Side-chain changes in an antibody against a bacterial ubiquitin-like domain

The surface covered by this antibody consisted of a patch of the target's strands, the loops beside them and the tail of the chain. The target was a bacterial ubiquitin-like domain-containing protein, and the binder was an Fv, the paired variable domains of a heavy and a light chain. Every structure and outcome here was computed, with no binding measurement behind it.

Target sequence: MNQHQHDSQNKMHLTILVDGIPKEEDFVSNLKVEEVIKMLLPPGEKQNWEKYILSDRENKLDTSKSLEDNGVKENDVLSLTQKDGGGGHLDF

Starting design: VH: QVQLVQSGAEVKKPGSSVKVSCKASGGTFRDYPVSWVRQAPGQGLEWMGGINPFRDTINYAQKFQGRVTITADESTSTAYMELSSLRSEDTAVYYCAREAGPAGSVPEGMGVWGQGTLVTVSS VL: AIRMTQSPSSVSASVGDRVTITCRASQGLPRLLAWYQQKPGRAPKLLISTASYLHSGVPSRFSGGGSGRGFTLTISSLQLEDFATYYCQQTLSLPYTFGQGTKVEIK

Computed backbone of the complex, before any changes:
Amino acid sequence: MNQHQHDSQNKMHLTILVDGIPKEEDFVSNLKVEEVIKMLLPPGEKQNWEKYILSDRENKLDTSKSLEDNGVKENDVLSLTQKDGGGGHLDF
Amino acid sequence: QVQLVQSGAEVKKPGSSVKVSCKASGGTFRDYPVSWVRQAPGQGLEWMGGINPFRDTINYAQKFQGRVTITADESTSTAYMELSSLRSEDTAVYYCAREAGPAGSVPEGMGVWGQGTLVTVSS
Amino acid sequence: AIRMTQSPSSVSASVGDRVTITCRASQGLPRLLAWYQQKPGRAPKLLISTASYLHSGVPSRFSGGGSGRGFTLTISSLQLEDFATYYCQQTLSLPYTFGQGTKVEIK
Repeated sequence: MNQHQHDSQNKMHLTILVDGIPKEEDFVSNLKVEEVIKMLLPPGEKQNWEKYILSDRENKLDTSKSLEDNGVKENDVLSLTQKDGGGGHLDF
Repeated sequence: QVQLVQSGAEVKKPGSSVKVSCKASGGTFRDYPVSWVRQAPGQGLEWMGGINPFRDTINYAQKFQGRVTITADESTSTAYMELSSLRSEDTAVYYCAREAGPAGSVPEGMGVWGQGTLVTVSS
Repeated sequence: AIRMTQSPSSVSASVGDRVTITCRASQGLPRLLAWYQQKPGRAPKLLISTASYLHSGVPSRFSGGGSGRGFTLTISSLQLEDFATYYCQQTLSLPYTFGQGTKVEIK
């Protein structure tokens, strides 16, 4: 019996609000937040990933840590916003 | 701890207007969406409209479009809802409510509610 | 507008019972659903956000679940203070419509 690598990964289902639009996606739990941000951005914006914050309600996630190390859990809803301290539009 | 304090109960005649105030005490509305919700006697909750400071928009449920006006005065931390052309079926408790989280974040629902304002419409 | 339908409209239960309330949406909500408790003469109280997030100060006997169009609120062991009316609300798109409510009554 073959066990595929994707079957052995700890995946979590998340909803990410990007410019107010919910996107449902599965992520590997130990994926770094930096990589999650890059995955959520359009191709022409991925190099600017450092301009963005992935947040859980009040908490800004640490981009050098994984989803699970940031305390993200199955079925959490997160938001992707630009760094400006007061919010803004994610109009690409 | 923010509290929302609403203006007092009102008795109105059909065809008139009512304006209910909602003042934030111990905090502000500045960064949070605010909604108005009503509840007729023995009935459920009905979302009427709200202000979203993240998008700088005011939105109304279609049922109330043209009769409801929602405004806010940042300097006094007070929101207002005015309902015109009142009918007997507008008799209800009117609530203001502030989102649990700031504008632009995950919509969590209304975390802070005013005490409600009874508006009675009768001849 | 997204229509929200709760069932049952009322339930009679005893202290210690498990109570489950269902909320169905006219379209998928990707977990953007809140639950409220309301006691007579009082404003609603937010219990749960995003289908399953329990707010601070809400007893752990309350839990939420579901996704898509179907959602549940469960009270694992009903207490006297839990007799109230419960509302769901979708938070996906304007207008943020409520379910019609479920009244939990003492048997």

Residues are numbered sequentially along each chain, not by an antibody convention, and the binder's are marked heavy or light. Each trial made an edit to the working design, the best one up to that point, and was compared with it. The starting design had no reliably predicted position on the target.

In the first trial, incorporating heavy Pro33Val in CDR-H1 was predicted to reduce affinity. Valine kept a small nonpolar side chain there while removing the ring that restrains proline's backbone. Neither version had a dependable placement on the target, so no contact could explain the decline, and the proline stayed.

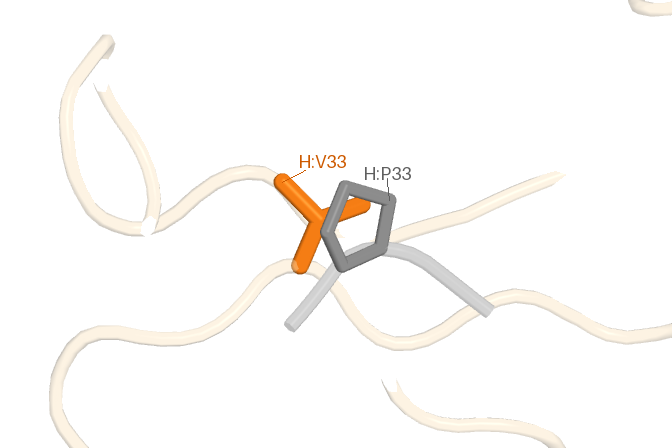
Heavy Pro33Val, with no target residue near enough to draw; in the close-ups the old side chain is gray, the new one orange and target residues blue. Here and below, any dashes link polar atoms that lie close in one sampled model; the description keeps to bonds found in a majority of the models.

Given light Arg31Glu in CDR-L1, binding was expected to diminish. The edit reversed a charge, replacing a long hydrogen-bond donor with a shorter acceptor. The complex was uncertain both before and after, which left no grounds for blaming a particular repulsion. Arginine was kept.

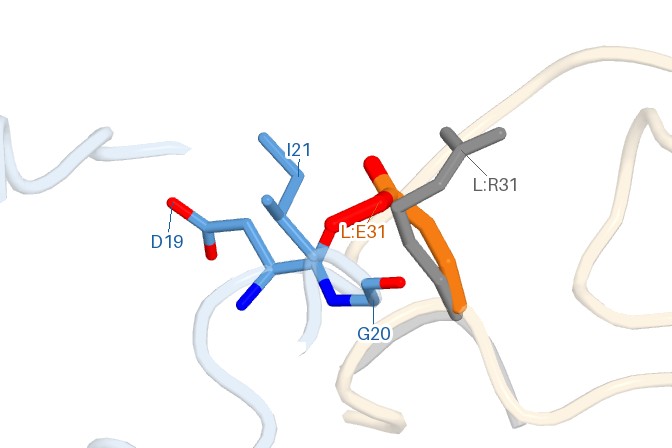
Light Arg31Glu near target Asp19, Gly20 and Ile21, with the old binder overlaid on the new pose.

In silico, light Leu32Trp, at the next position in CDR-L1, lowered affinity for the target. Tryptophan offers a broad ring that can bury much surface, provided there is room for it. Here the antibody still found no definite place to sit, and the edit was dropped.

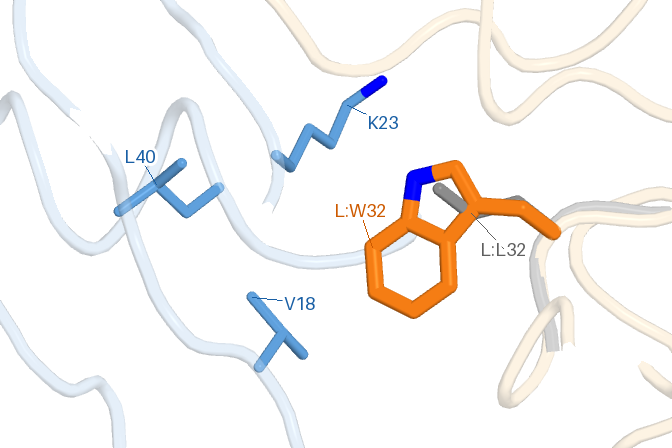
Light Leu32Trp near target Val18, Lys23 and Leu40, with the old binder overlaid on the new pose.

Binding was next evaluated for light Leu32Pro, which hurt it in the prediction. Proline is smaller than leucine and restricts the backbone, but the placement remained unresolved. Both a larger and a smaller residue had now fared worse than leucine, for reasons the structures could not show, and leucine remained.

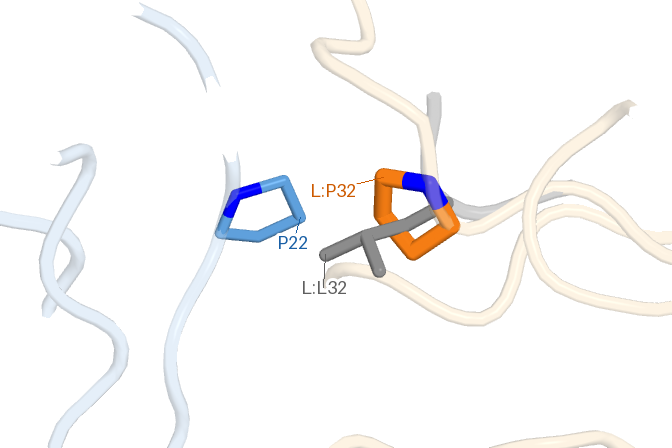
Light Leu32Pro near target Pro22, with the old binder overlaid on the new pose.

Incorporating light Leu92Phe in CDR-L3 reduced the computed affinity. A branched aliphatic side chain became a flat aromatic one, again without trustworthy contacts on either side of the comparison. The starting sequence was still the working design.

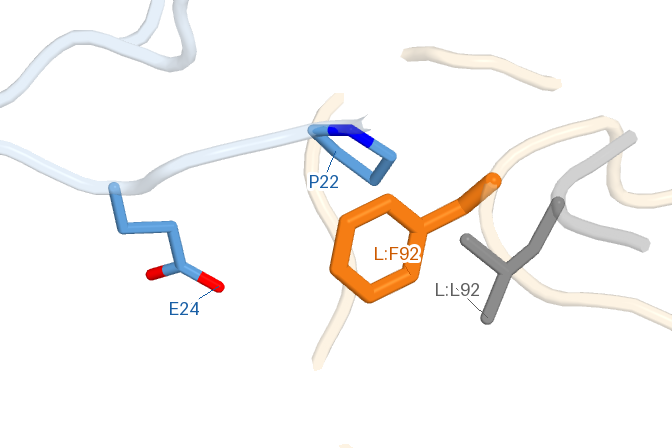
Light Leu92Phe beside target Pro22 and Glu24.

Given heavy Gly101Leu in CDR-H3, the model expected greatly improved binding. With glycine the antibody had no clear position; with leucine it adopted a well-defined one, and the new side chain lay against target Arg57 and Glu58. Although those residues end in charges, their stems are hydrocarbon and can make nonpolar contacts. Leucine plausibly covered these stems, and replacing a flexible glycine may also have steadied the loop. The edit was carried forward.

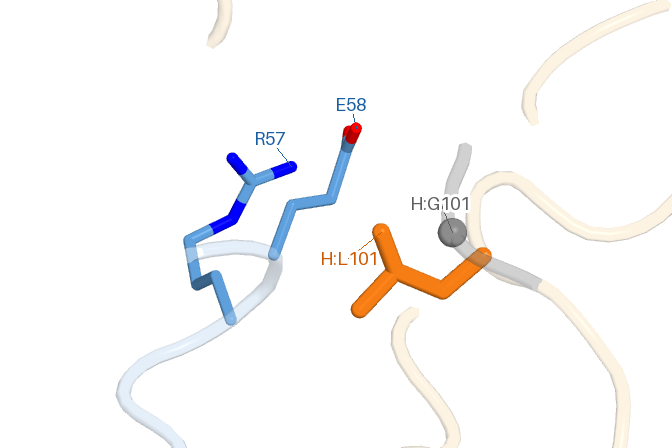
Heavy Gly101Leu beside target Arg57 and Glu58.

In silico, heavy Leu101Val lowered affinity sharply. Leucine had rested on target Arg57 and Glu58, whereas with valine the whole arrangement became uncertain. Valine is one carbon shorter and branches right beside the backbone, so it may have lacked the reach or suited the loop less well. Being nonpolar was evidently not enough, and leucine was retained.

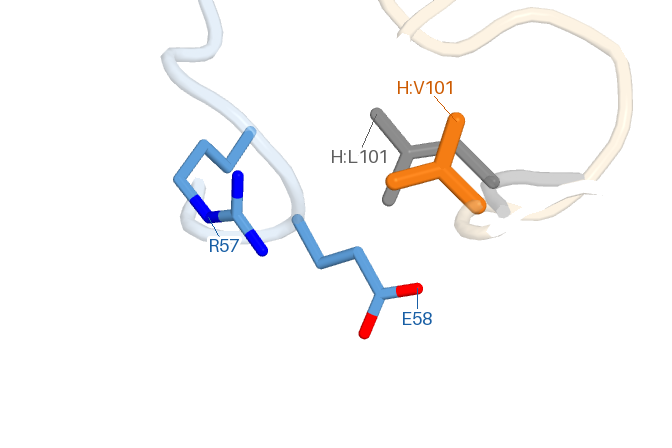
Heavy Leu101Val beside target Arg57 and Glu58.

Binding was evaluated for light Arg31Ile, which was predicted to hurt it badly. In the working design, the arginine touched target Asn75 and formed a hydrogen bond to its backbone. Isoleucine has no side-chain donor, and with it the complex could no longer be placed reliably. This suggested that the polar link helped hold CDR-L1 on the target. The edit was discarded.

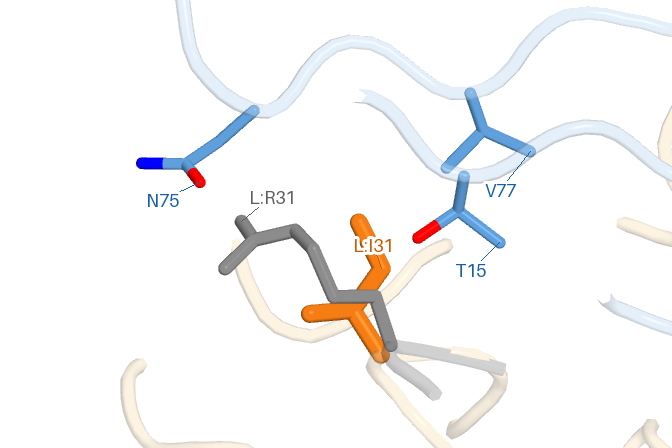
Light Arg31Ile beside target Thr15, Asn75 and Val77.

Incorporating heavy Leu101Pro caused a large drop in predicted affinity. The fit of leucine against target Arg57 and Glu58 gave way to an ill-defined complex. Proline's side chain curls back onto its own backbone, so it probably could not extend over the same surface and may have bent CDR-H3. If leucine had helped merely by being less flexible than glycine, proline might have done as well. Leucine stayed.

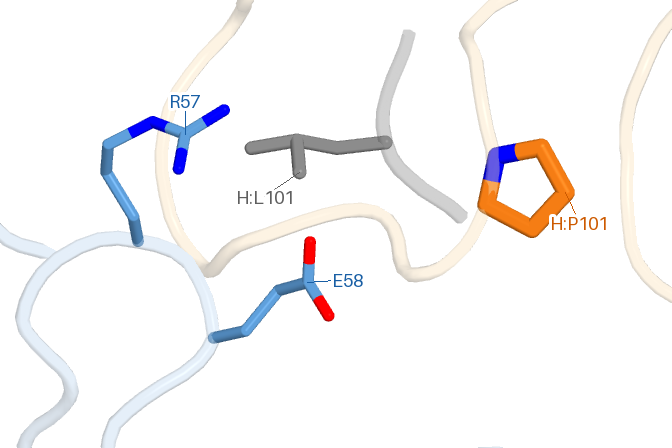
Heavy Leu101Pro beside target Arg57 and Glu58, with the variant overlaid on the earlier design's pose.

Given light Tyr53Asp in CDR-L2, the expected binding was much diminished. Tyrosine had both lain against target Arg57 and hydrogen-bonded to it, while the aspartate variant had no dependable placement. An acid might seem a natural partner for arginine, but aspartate is short and has no ring to set against the flat guanidinium group. Opposite charge apparently could not replace that fit, and tyrosine was kept.

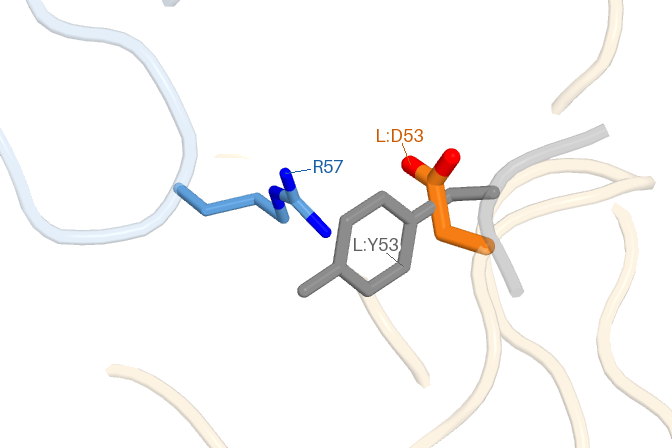
Light Tyr53Asp beside target Arg57.

In silico, light Thr50Val, also in CDR-L2, lowered affinity steeply. Threonine had been in contact with target Val77, and with valine the antibody's position became doubtful. The two residues are nearly the same shape, with a methyl replacing a hydroxyl, and a nonpolar neighbour would seem to suit valine. The contacts did not explain this result, though the hydroxyl may have supported the antibody's own loops. Threonine remained.

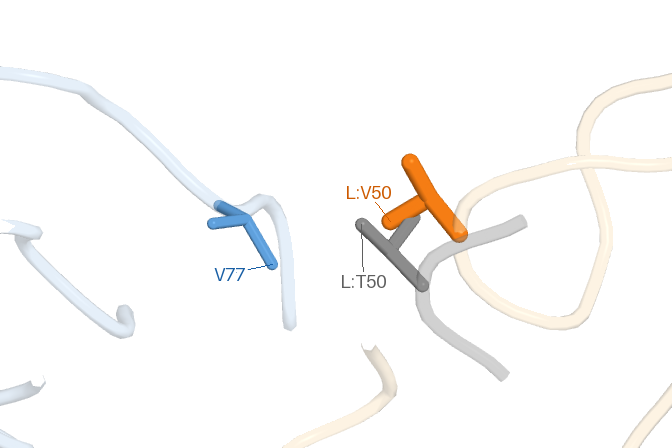
Light Thr50Val beside target Val77.

Binding was evaluated for light Pro30Tyr in CDR-L1, which helped it in the prediction. Tyrosine met the same target residues as proline had, Pro22 and Glu24, but the antibody shifted. Light Arg31 gained contact with target Val77, while light Leu32 lost touch with target Pro22. Aromatic rings often sit well on proline, so the gain may have come from a broader fit there, from the repositioning, or from both. The edit joined heavy Leu101 in the working design.

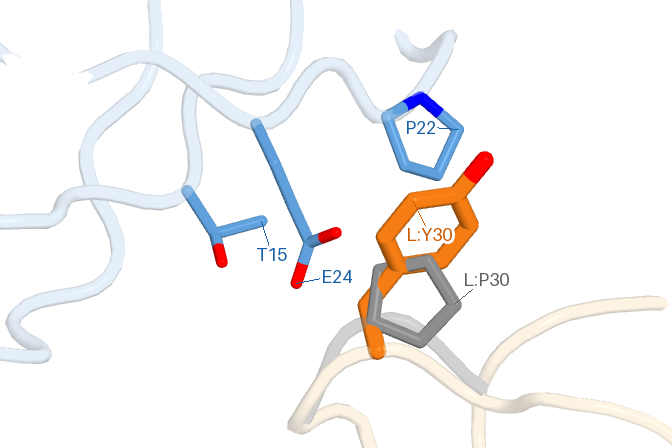
Light Pro30Tyr beside target Thr15, Pro22 and Glu24.

Incorporating heavy Leu101Tyr was predicted to reduce affinity greatly. Tyrosine still lay against target Arg57 and Glu58, but the binder moved. The backbone of heavy Gly104 gained a hydrogen bond to target Ser79, while light Tyr53 lost its hydrogen bond to target Arg57 and light Arg31 left target Val77. The larger ring seemed to have been accommodated at the light chain's expense. Leucine was kept, apparently the best match in size and shape among the residues tried.

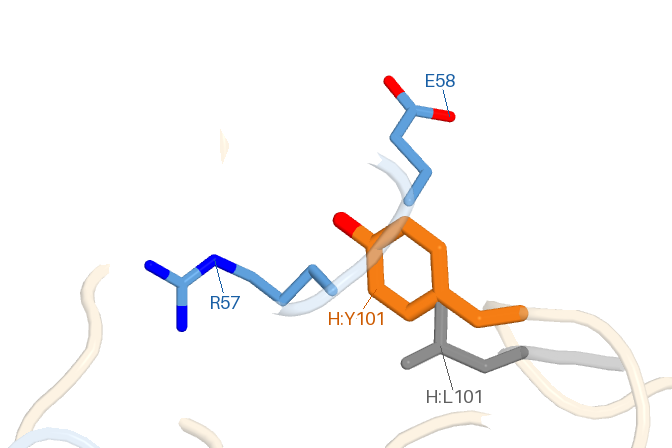
Heavy Leu101Tyr beside target Arg57 and Glu58.

Given light Tyr53Arg, the model expected far weaker binding. The new arginine still touched target Arg57, but the tyrosine's hydrogen bond was gone, two positive charges lay close together, and the antibody shifted. Repulsion probably contributed. Since aspartate had also fared badly, the likelier common cause was the loss of a neutral ring able to hydrogen-bond. The edit was rejected.

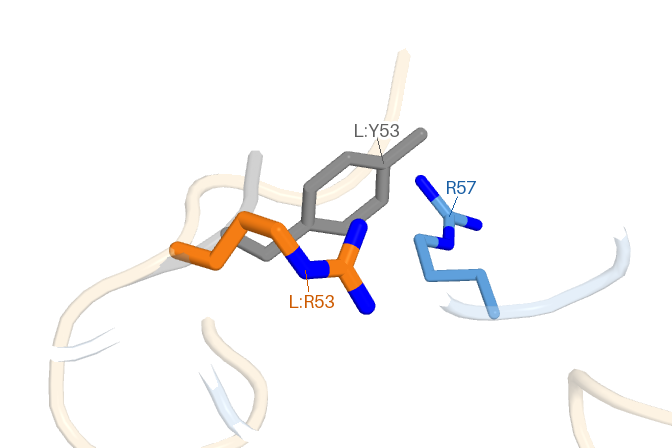
Light Tyr53Arg beside target Arg57.

In silico, heavy Asn52Leu in CDR-H2 raised affinity for the target. Asparagine had made no lasting contact, whereas leucine settled against target Phe92 at the end of the chain. As the pose adjusted, heavy Pro33 and heavy Thr57 also met target Phe92, and light Leu94 reached target Asp91. Replacing a polar amide with a hydrocarbon of similar size appeared to complete a nonpolar seat for the phenyl ring. The edit was carried forward.

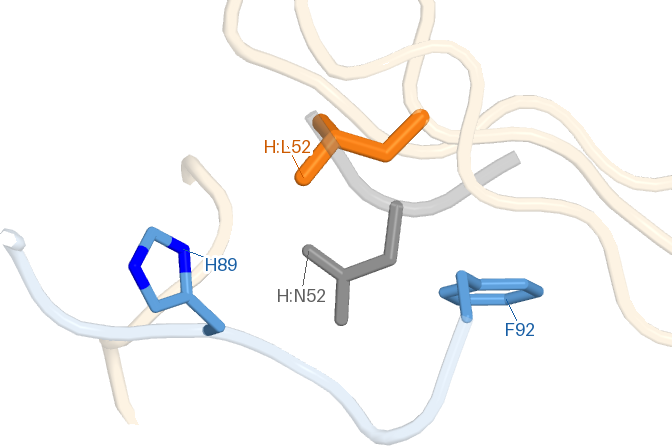
Heavy Asn52Leu beside target His89 and Phe92.

Binding was evaluated for light Arg31Phe, which hurt it severely in the prediction. Phenylalanine preserved the contacts with target Asn75 and Val77 but could not make arginine's hydrogen bond to the Asn75 backbone. Touching the same residues was therefore not sufficient. Glutamate, isoleucine and phenylalanine all lack both a side-chain donor and a positive charge, so these trials could not separate the two properties. Arginine stayed.

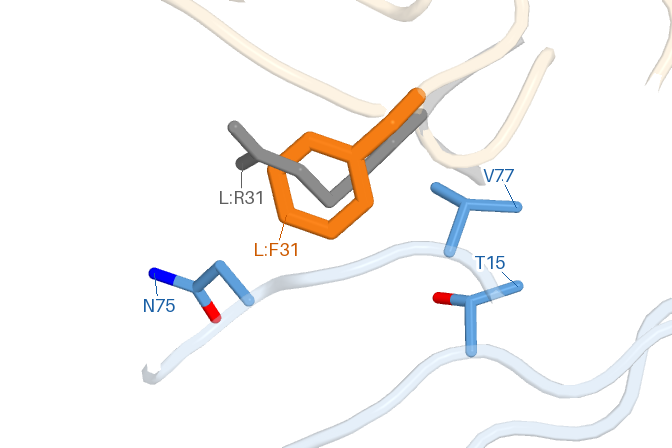
Light Arg31Phe beside target Thr15, Asn75 and Val77.

Incorporating heavy Pro33Val, now in the updated working design, left predicted affinity about the same. Valine kept proline's contact with target Phe92 and added target His89. Heavy Arg55 gained a hydrogen bond to the backbone of target Phe92 and light Tyr96 met target Leu90, but light Leu94 lost target Asp91. The added contacts brought no clear benefit, and proline was retained. The same edit had scored worse in the starting design, a reminder that an outcome can depend on the surrounding sequence and pose.

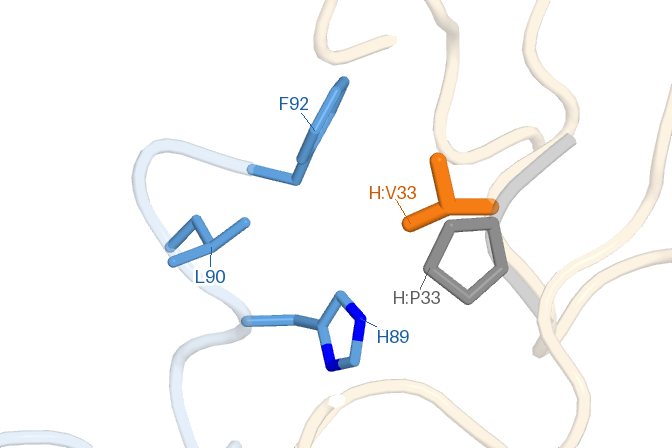
Heavy Pro33Val beside target His89, Leu90 and Phe92.

The best design overall carried heavy Gly101Leu, light Pro30Tyr and heavy Asn52Leu. It was predicted to bind far better than the start, and its modelled interface was well defined.

Final design: VH: QVQLVQSGAEVKKPGSSVKVSCKASGGTFRDYPVSWVRQAPGQGLEWMGGILPFRDTINYAQKFQGRVTITADESTSTAYMELSSLRSEDTAVYYCAREALPAGSVPEGMGVWGQGTLVTVSS VL: AIRMTQSPSSVSASVGDRVTITCRASQGLYRLLAWYQQKPGRAPKLLISTASYLHSGVPSRFSGGGSGRGFTLTISSLQLEDFATYYCQQTLSLPYTFGQGTKVEIK

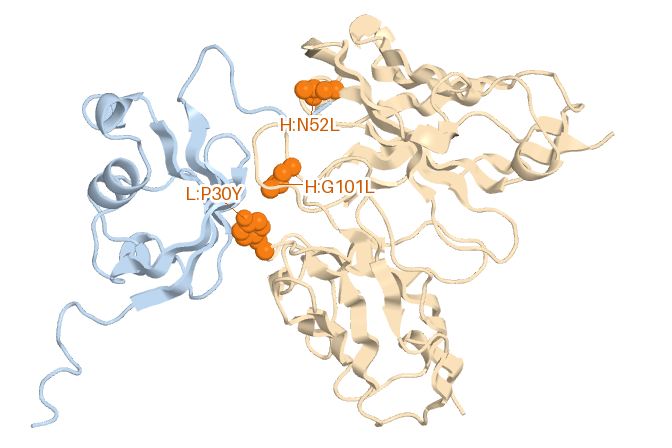
The whole final complex, with the target pale blue, the binder pale orange and the side chains that differ from the start as orange spheres.

On this target, the predictions favored a close fit around Arg57 and Glu58. That meant a medium-sized nonpolar side chain with some reach, leucine, at heavy position 101, and a hydrogen-bonding aromatic, tyrosine, at light position 53. Heavy Glu108 added a salt bridge to target Arg57, though it was never varied.

Across the strands and the neighbouring loop, they favored tyrosine at light position 30 over target Pro22 and Glu24, arginine at light position 31 to reach the backbone of target Asn75, and threonine at light position 50 beside target Val77. Nonpolar residues filled out this face, with light Leu92 on target Pro22, heavy Val106 on target Val77 and Leu78, and heavy Pro107 on target Leu17. At the tail, the predictions favored a nonpolar seat for target Phe92, with leucine at heavy position 52 and either proline or valine at heavy position 33. Heavy Thr57 and Asn59, both untested, hydrogen-bonded to the backbones of target Phe92 and Asp91, respectively.

The predictions argued against shorter or bulkier residues at heavy position 101, either charge at light position 53, and giving up the arginine at light position 31 or the hydroxyl at light position 50. Added nonpolar surface was favored where it replaced a glycine or an amide with no steady contact, and disfavored where it cost a hydrogen bond to the target.